# Side-chain changes in a minibinder against SarZ

The target is the HTH-type transcriptional regulator SarZ from Lactobacillaceae.

Target sequence: MAPDDMTLTNQLCFSVYHASRLFTKFYKQALEPFQLTYPQYLVLLSLWEEDRQPLHKLGERLDFGSNTLTPLLKRMETNGWLTRSLPATDHRQLIVSLTEQARDTKPEIFAAIHQCVAQQNVDVSKYNDTLAMNHELIATLQRMLK

Starting binder sequence: QRRSPFTGQTVEESIAEFRRNIRRLRRRLREAERSDSPGAAAEVAYLRRALRRALRAYRAFLREVRRQQ

In silico complex, binder last:
């Protein structure tokens, strides 16, 4: 291993960390008209894929601990994006559901993200390979942590 | 059409979703305009705003798609 390989920019862990922080800043700008944070957008992404999820499933999918997820969902409920309810038949599982506002606003949110990306004149389709490689990295890290 | 890694949708899927949403908003607005229930006026106001926003966003999306051709 050459000494130059030990620089911060040559570390895979830093590359992923830095990209994640930049995604937070990018989506903050794109989501500003909707007063949504990046984590709140991830919650909406999960619910737009599968509505009416148990709280624990949502937390697992997003890798959020309960100390992070509960106050985030409470704020989203206050702002009209989702509701939380206990089914009469199973009091152990709080169910998270989209409001009509969240359903109605989905195409506008995606269009705003599309517009922010398009304004940069970047061919985004090439980053589908990056997404696939990130999926493999995540799977590897998950196996290593078991 | 190529799927965007930023939204998970192709252009065609985005157009189809806009059209479905706008049709749904128009239907809900017609129903609310015919309703005598106590909440009907507030529902109409919300739906008119939601429909205007959806149409504006859809037109802007189509302009951007054309610009990229």
């Amino acid at each position: 291993m050459a000494p130059d390989d030990m620089t911060l920019t040559n570390q895979l862990c830093f590359s992923v960390y830095h990209a994640s922080r930049l995604f937070t800043k990018f989506y903050k700008q794109a989501l500003e008209p909707f007063q949504l944070t990046y984590p709140q957008y991830l919650v909406l992404l999960s619910l737009w894929e599968e509505d009416r999820q148990p709280l624990h499933k949502l937390g697992e999918r997003l890798d959020f601990g309960s100390n992070t997820l509960t106050p985030l969902l409470k704020r989203m409920e206050t702002n009209g994006w989702l509701t939380r309810s206990l089914p009469a038949t199973d009091h152990r599982q709080l169910i998270v559901s989209l409001t009509e506002q969240a359903r109605d606003t989905k195409p506008e949110i995606f269009a705003a993200i599309h517009q922010c990306v398009a304004q940069q004149n970047v061919d985004v389709s090439k980053y589908n390979d990056t997404l696939a490689m990130n999926h493999e990295l995540i799977a590897t890290l998950q196996r290593m942590l078991k | 059409q190529r799927r965007s890694p930023f939204t998970g949708q192709t252009v065609e899927e985005s157009i189809a979703e806009f059209r479905r949403n706008i049709r749904r908003l128009r239907r809900r607005l017609r129903e609310a305009e015919r309703s005598d229930s106590p909440g009907a006026a507030a529902e109409v106001a919300y739906l008119r705003r939601a429909l205007r926003r959806a149409l504006r966003a859809y037109r802007a999306f189509l302009r951007e798609v054309r610009r990229q051709q």

All structures and binding changes described here are predictions of a computational model, not experimental observations.

## The binder's helices and N-terminal loop

Candidate 1 applies L25D+R53K+A60N+E64L to the starting design. Binder Leu25 rests against target Asp104, Arg53 forms a salt bridge with target Glu108, Glu64 lies against target His114 and Ala118, and Ala60 has no stable partner. The combination is predicted to diminish binding greatly. No reliable bound arrangement emerges, so the cause is uncertain, although Asp25 could be repelled by target Asp104.

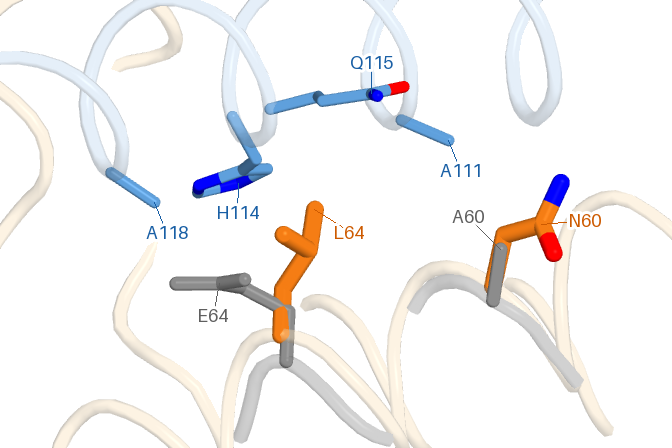
E64L and A60N near target His114, Gln115 and Ala118, with old side chains gray, new ones orange and target residues blue. Here and below, any dashes link polar atoms that lie close in one sampled model; only those that persist from model to model count as bonds in the text.

Candidate 2 carries R2Y+P5Y+F18M+R53H. In the binder's loop, Arg2 touches target Ser125, and Pro5 sits against target Val124, Tyr127 and Asn128. On its helices, Phe18 covers target Pro107 and Ala111, and Arg53 pairs with target Glu108. These mutations are predicted to diminish binding sharply. The model cannot place the binder with confidence; losing the rigid proline and the charge pair may both contribute.

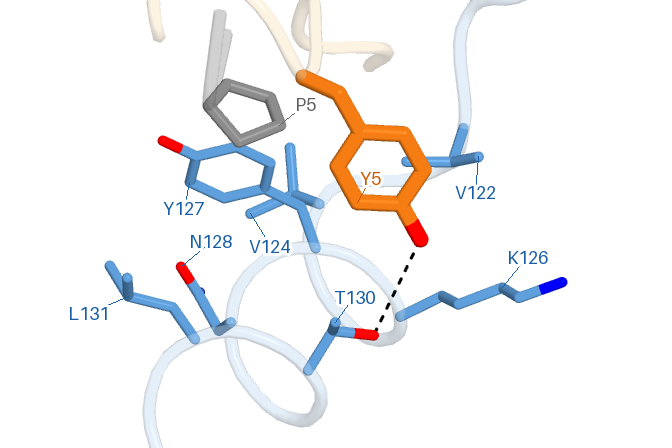
P5Y near target Val124, Tyr127 and Asn128.

Candidate 3, T7A+L25A, shortens binder Thr7, which contacts target Phe110 and Ile113, and Leu25, which contacts target Asp104. Predicted binding is greatly diminished. There is no dependable complex to inspect, but alanine is plausibly too small to maintain the packing at one or both sites.

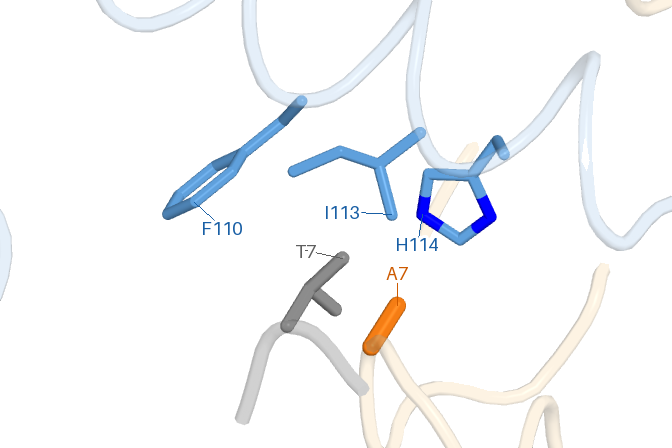
T7A near target Phe110, Ile113 and His114.

Candidate 4 combines L25V+Y46E+R53N+F61Y. Binder Leu25 touches target Asp104 and Tyr46 hydrogen-bonds to it, while Arg53 pairs with target Glu108 and Phe61 lies on target Ala111 and His114. The set is predicted to diminish binding severely. Its docking is unresolved, but adding an acid and removing a base probably suits this acidic surface poorly.

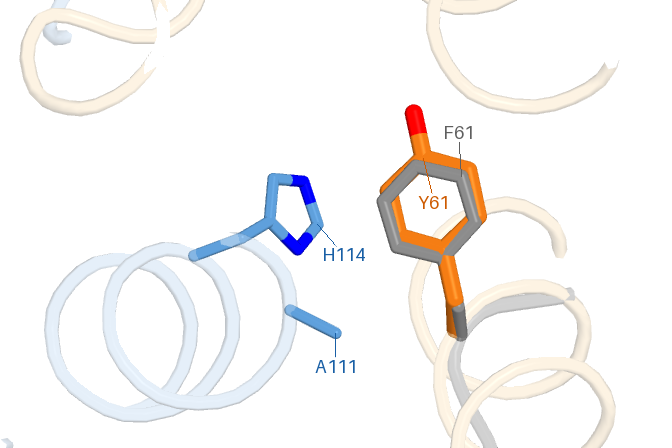
F61Y, superimposed on the earlier design's pose, beside target Ala111 and His114.

In candidate 5, R2I+A54K replaces binder Arg2, which contacts target Ser125, and Ala54, which only grazes target Glu108. The pair is predicted to diminish binding, leaving the starting design as the current lead. Lys54 gains a salt bridge to target Glu108 and a hydrogen bond to the backbone of target Asp104. However, binder Tyr46 loses its bond to that aspartate and Ile2 hardly reaches the target, losses that may outweigh the gains.

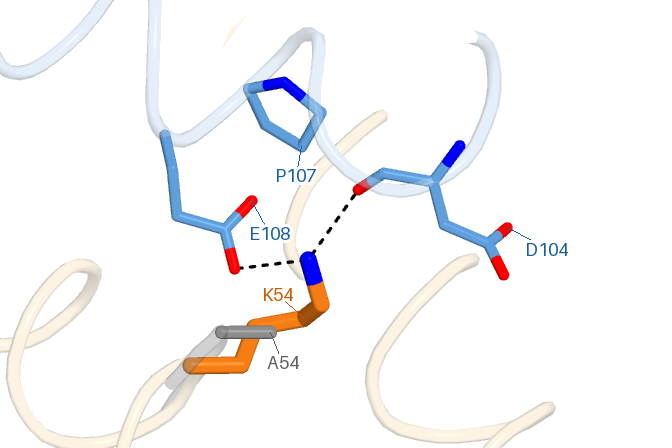
A54K beside target Asp104, Pro107 and Glu108.

## The target surface from Asp104 to Ala118

Candidate 6 introduces S14T+E17D+N21S+A60R. Binder Glu17 forms a salt bridge with target Lys106, Asn21 hydrogen-bonds to the backbone of target Asp104, and both touch target Pro107. Binder Ser14 and Ala60 lack persistent contacts. The combination is predicted to boost binding and becomes the current lead.

Asp17 keeps the salt bridge, and Ser21 keeps the backbone bond while adding a hydrogen bond to target Asp104, although binder Tyr46 loses its own. Thr14 and Arg60 only brush the target. Shorter polar side chains may let the first helix sit more snugly, but no mutation can be credited individually.

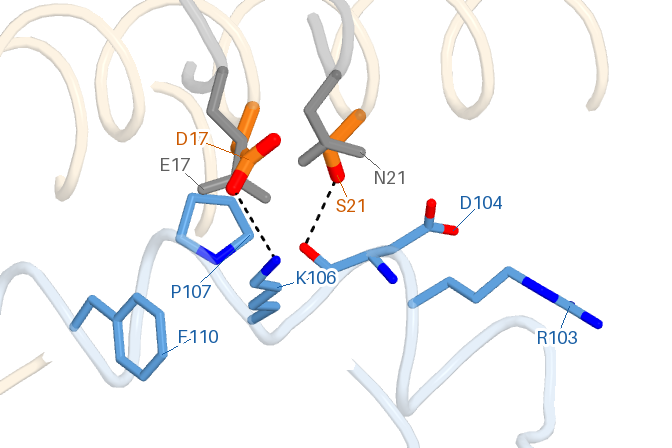
E17D and N21S facing target Asp104, Lys106 and Pro107.

Candidate 7 adds F18L+A57S+R60Q+Q68S to this new lead. Binder Phe18 spans target Pro107, Glu108 and Ala111, Ala57 touches target Glu108, Arg60 grazes target Gln115, and Gln68 hydrogen-bonds to target His114. The changes are predicted to diminish binding markedly. The binder shifts: Leu18 no longer reaches target Ala111, Ser68 has no stable contact, and binder Asp17 loses its salt bridge. New hydrogen bonds, including one from Ser57 to target Glu108, apparently cannot compensate.

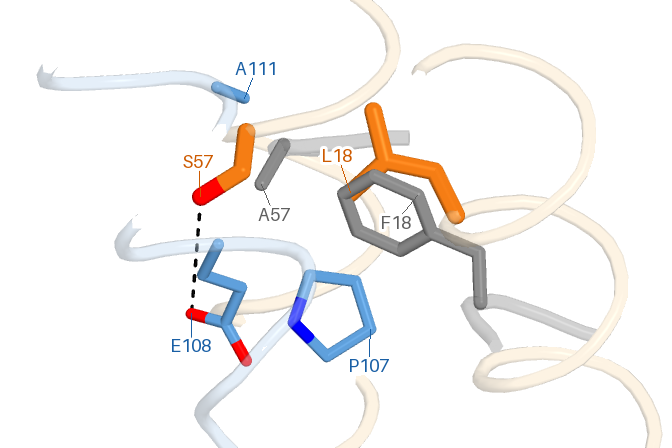
F18L and A57S near target Pro107, Glu108 and Ala111.

Candidate 8, F18L+A54K, alters the same phenylalanine together with binder Ala54, at the edge of target Glu108. Binding is predicted to be greatly diminished. Lys54 again bonds to target Asp104 and Glu108, but Leu18 misses target Ala111, and the bridge from binder Asp17 to target Lys106 disappears. The losses shared by both Leu18 candidates suggest that the aromatic ring helps seat the helix, though neither isolates it.

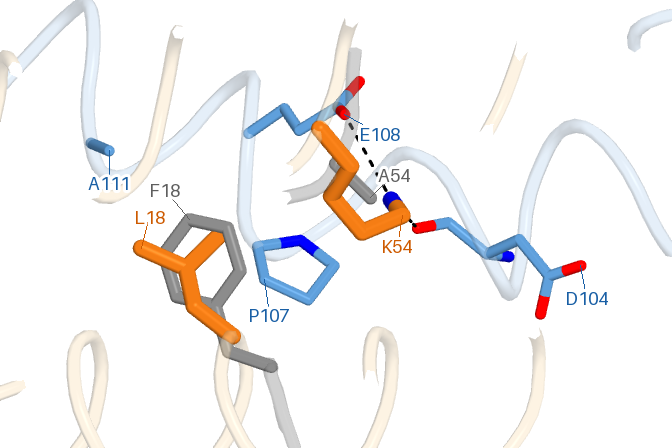
F18L and A54K near target Asp104, Pro107, Glu108 and Ala111.

Candidate 9 carries Q9M+R28I+R53A+A54S. Binder Gln9 touches target Phe110, and Arg28 contacts target Glu100 and pairs with target Asp104. Arg53 pairs with target Glu108, which Ala54 skims. Together the mutations are predicted to diminish binding steeply. No trustworthy complex results, plausibly because two arginines that complement the target's acids are removed at once.

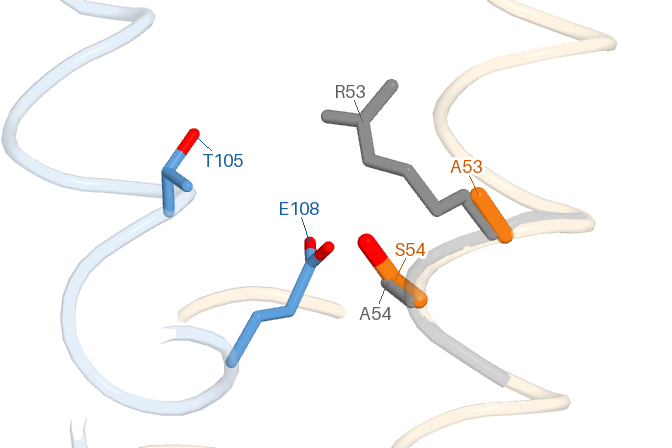
R53A and A54S, superimposed on the earlier design's pose, beside target Thr105 and Glu108.

Candidate 10, Q9G+E64Q, changes binder Gln9, which rests on target Phe110, and Glu64, which rests on target Ala118. The pair is predicted to diminish binding strongly. Gly9 retains only a faint contact, and Gln64 moves to target Gln115. Glycine may loosen the loop, where binder Phe6 leaves target Val124, but these modest changes do not fully explain so large an effect.

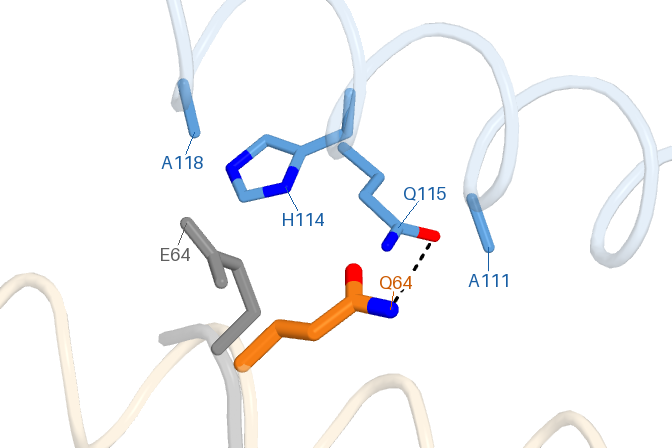
E64Q near target His114, Gln115 and Ala118.

In candidate 11, R2M+L25Y replaces binder Arg2, against target Ser125, and Leu25, against target Asp104. This pair is predicted to boost binding, and both mutations are carried into the current lead. Met2 and Tyr25 keep the same partners, so the contacts alone do not explain the gain. Tyrosine may offer a broader packing surface, consistent with the poor showing of candidates bearing the smaller Asp, Ala or Val there, but Met2 could also be responsible.

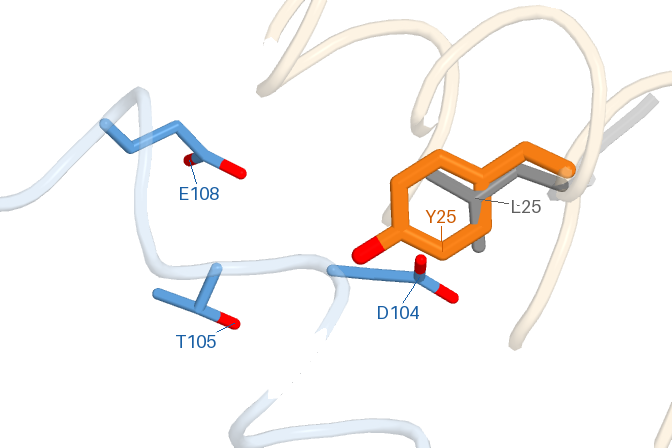
L25Y beside target Asp104, Thr105 and Glu108.

## The loop's binding site and the polar helix contacts

Candidate 12 applies Q1E+M2E+D17E+A54K to the updated lead. Binder Gln1 has no regular partner, Met2 touches target Ser125, Asp17 pairs with target Lys106, and Ala54 grazes target Glu108. Predicted binding is diminished. Glu17 preserves the bridge, Glu2 hydrogen-bonds to target Asn128, and Lys54 engages target Asp104 and Glu108. Binder Arg28, however, loses its bridge to target Asp104. Every Lys54 candidate gives up another contact with that aspartate, suggesting competition for an already occupied site.

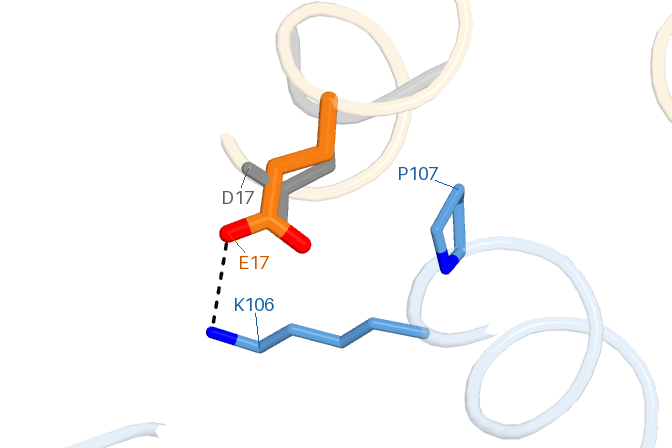
D17E beside target Lys106 and Pro107.

Candidate 13 combines P5S+T14I+F18M+V65T. Binder Pro5 nestles against target Val124, Tyr127 and Asn128, and Phe18 covers target Pro107, Glu108 and Ala111. Thr14 lightly touches target Pro107 and Phe110, as Val65 does target His114. The set is predicted to diminish binding greatly. Met18 keeps the ring's partners and Ile14 reaches target Ala111 and His114, but Ser5 retains only target Tyr127. Binder Arg3 and Phe6 lose backbone hydrogen bonds, and Asp17 its salt bridge. A loop less well organized without proline is one possible cause.

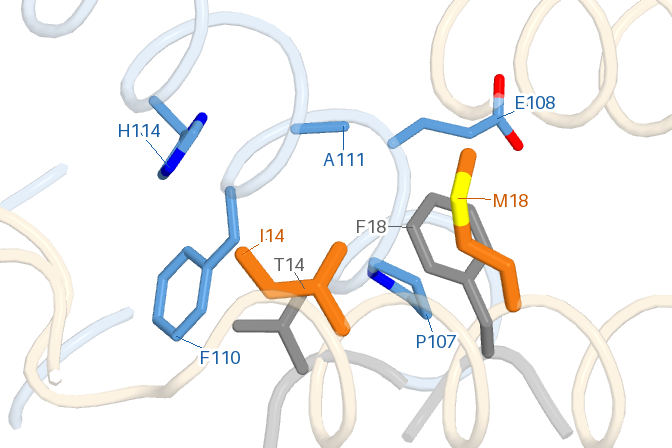
F18M and T14I near target Pro107, Ala111 and His114.

Candidate 14 carries P5L+D17E+E64L+Q68E. Besides the same proline, it changes binder Asp17, the partner of target Lys106, and Glu64 and Gln68, both against target Ala118. These mutations are predicted to diminish binding. Glu17 keeps its bridge, Leu64 spreads over target His114, Gln115 and Ala118, and Glu68 bonds to target His114. Yet Leu5 misses target Val124, and binder Arg3 again loses its bond to target Asn128, supporting the inference that proline shapes the loop.

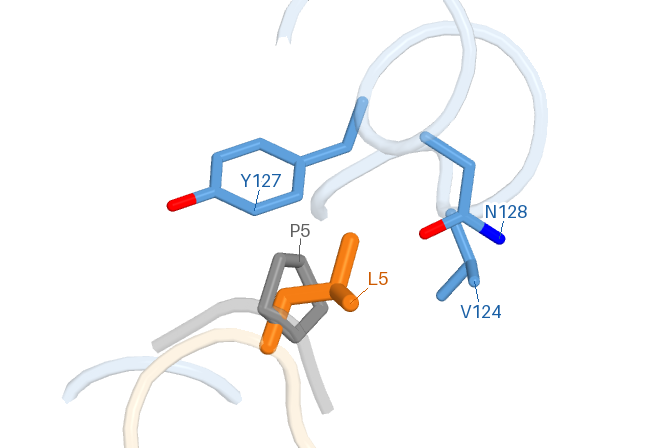
P5L beside target Val124, Tyr127 and Asn128.

Candidate 15, S21N+R53Y, changes binder Ser21, which touches target Asp104 and bonds to its backbone, and Arg53, which pairs with target Glu108. Binding is predicted to be diminished. Asn21 keeps the backbone bond, but Tyr53 finds no lasting partner, and binder Arg28 loses its bridge to target Asp104. Weaker charge complementarity is a likely reason.

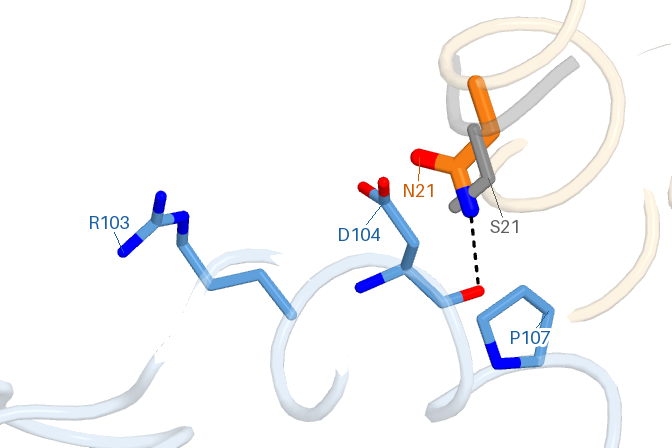
S21N near target Arg103, Asp104 and Pro107.

Candidate 16 makes F6Y+T7S in the loop. Binder Phe6 sits among target Phe23, Val117 and Val124, with a backbone hydrogen bond to target Tyr27, while Thr7 contacts target Phe110 and Ile113. The pair is predicted to diminish binding sharply. Tyr6 now lies against target Val117 and Tyr127, with a backbone bond to target Tyr41, and Ser7 loses target Ile113. The added hydroxyl may fit the nonpolar pocket poorly, and the missing threonine methyl probably costs packing.

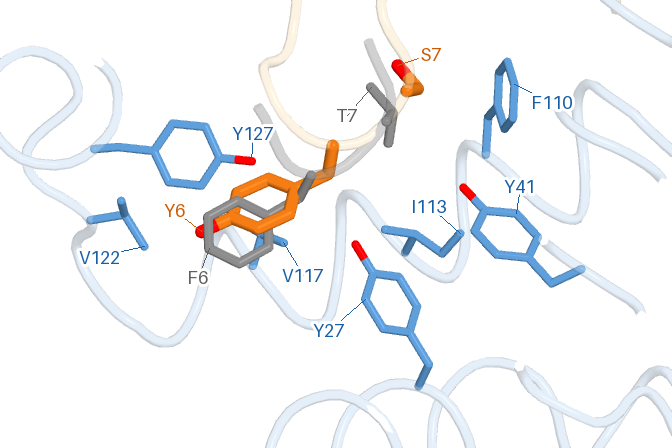
F6Y and T7S near target Tyr41, Phe110, Ile113, Val117 and Tyr127.

## The whole interface

The best design is candidate 11, which carries R2M+S14T+E17D+N21S+L25Y+A60R. Together these mutations are predicted to boost binding greatly over the start, and the interface is modelled with confidence.

Final binder sequence: QMRSPFTGQTVEETIADFRRSIRRYRRRLREAERSDSPGAAAEVAYLRRALRRALRAYRRFLREVRRQQ

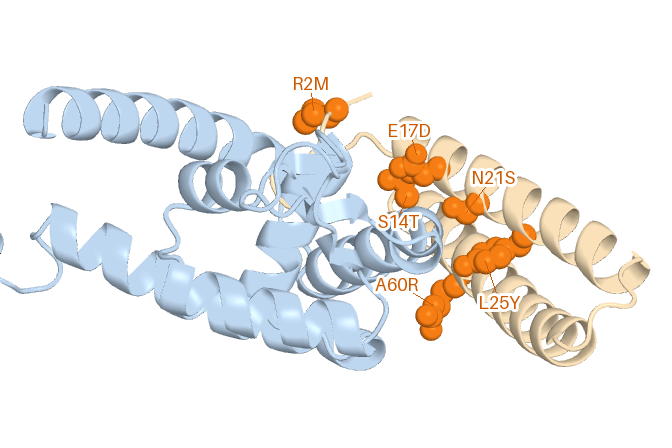
The final complex, with the target pale blue, the binder pale orange and side chains that differ from the start as orange spheres.

Because mutations always come in groups, preferences at single positions remain inferences. In the binder's loop, the predictions favor a rigid Pro5, a nonpolar aromatic Phe6 and a branched Thr7, set against the hydrophobic surface formed by target Phe23, Phe110, Ile113, Val117, Val124 and Tyr127. On the helices, they favor keeping Phe18 over target Pro107 and Ala111, with Phe61 beside target Ala111 and His114.

At the polar end, the predictions favor binder arginines at positions 24, 28 and 53 opposite target Glu100, Asp104 and Glu108. They also favor a short acid at position 17 for target Lys106, and a small hydrogen-bonding residue at 21 and a large side chain at 25 for target Asp104. They disfavor shrinking the packing residues, making the loop more flexible, removing the paired arginines, or adding a lysine at position 54, whose new bonds appear to come at the expense of existing contacts.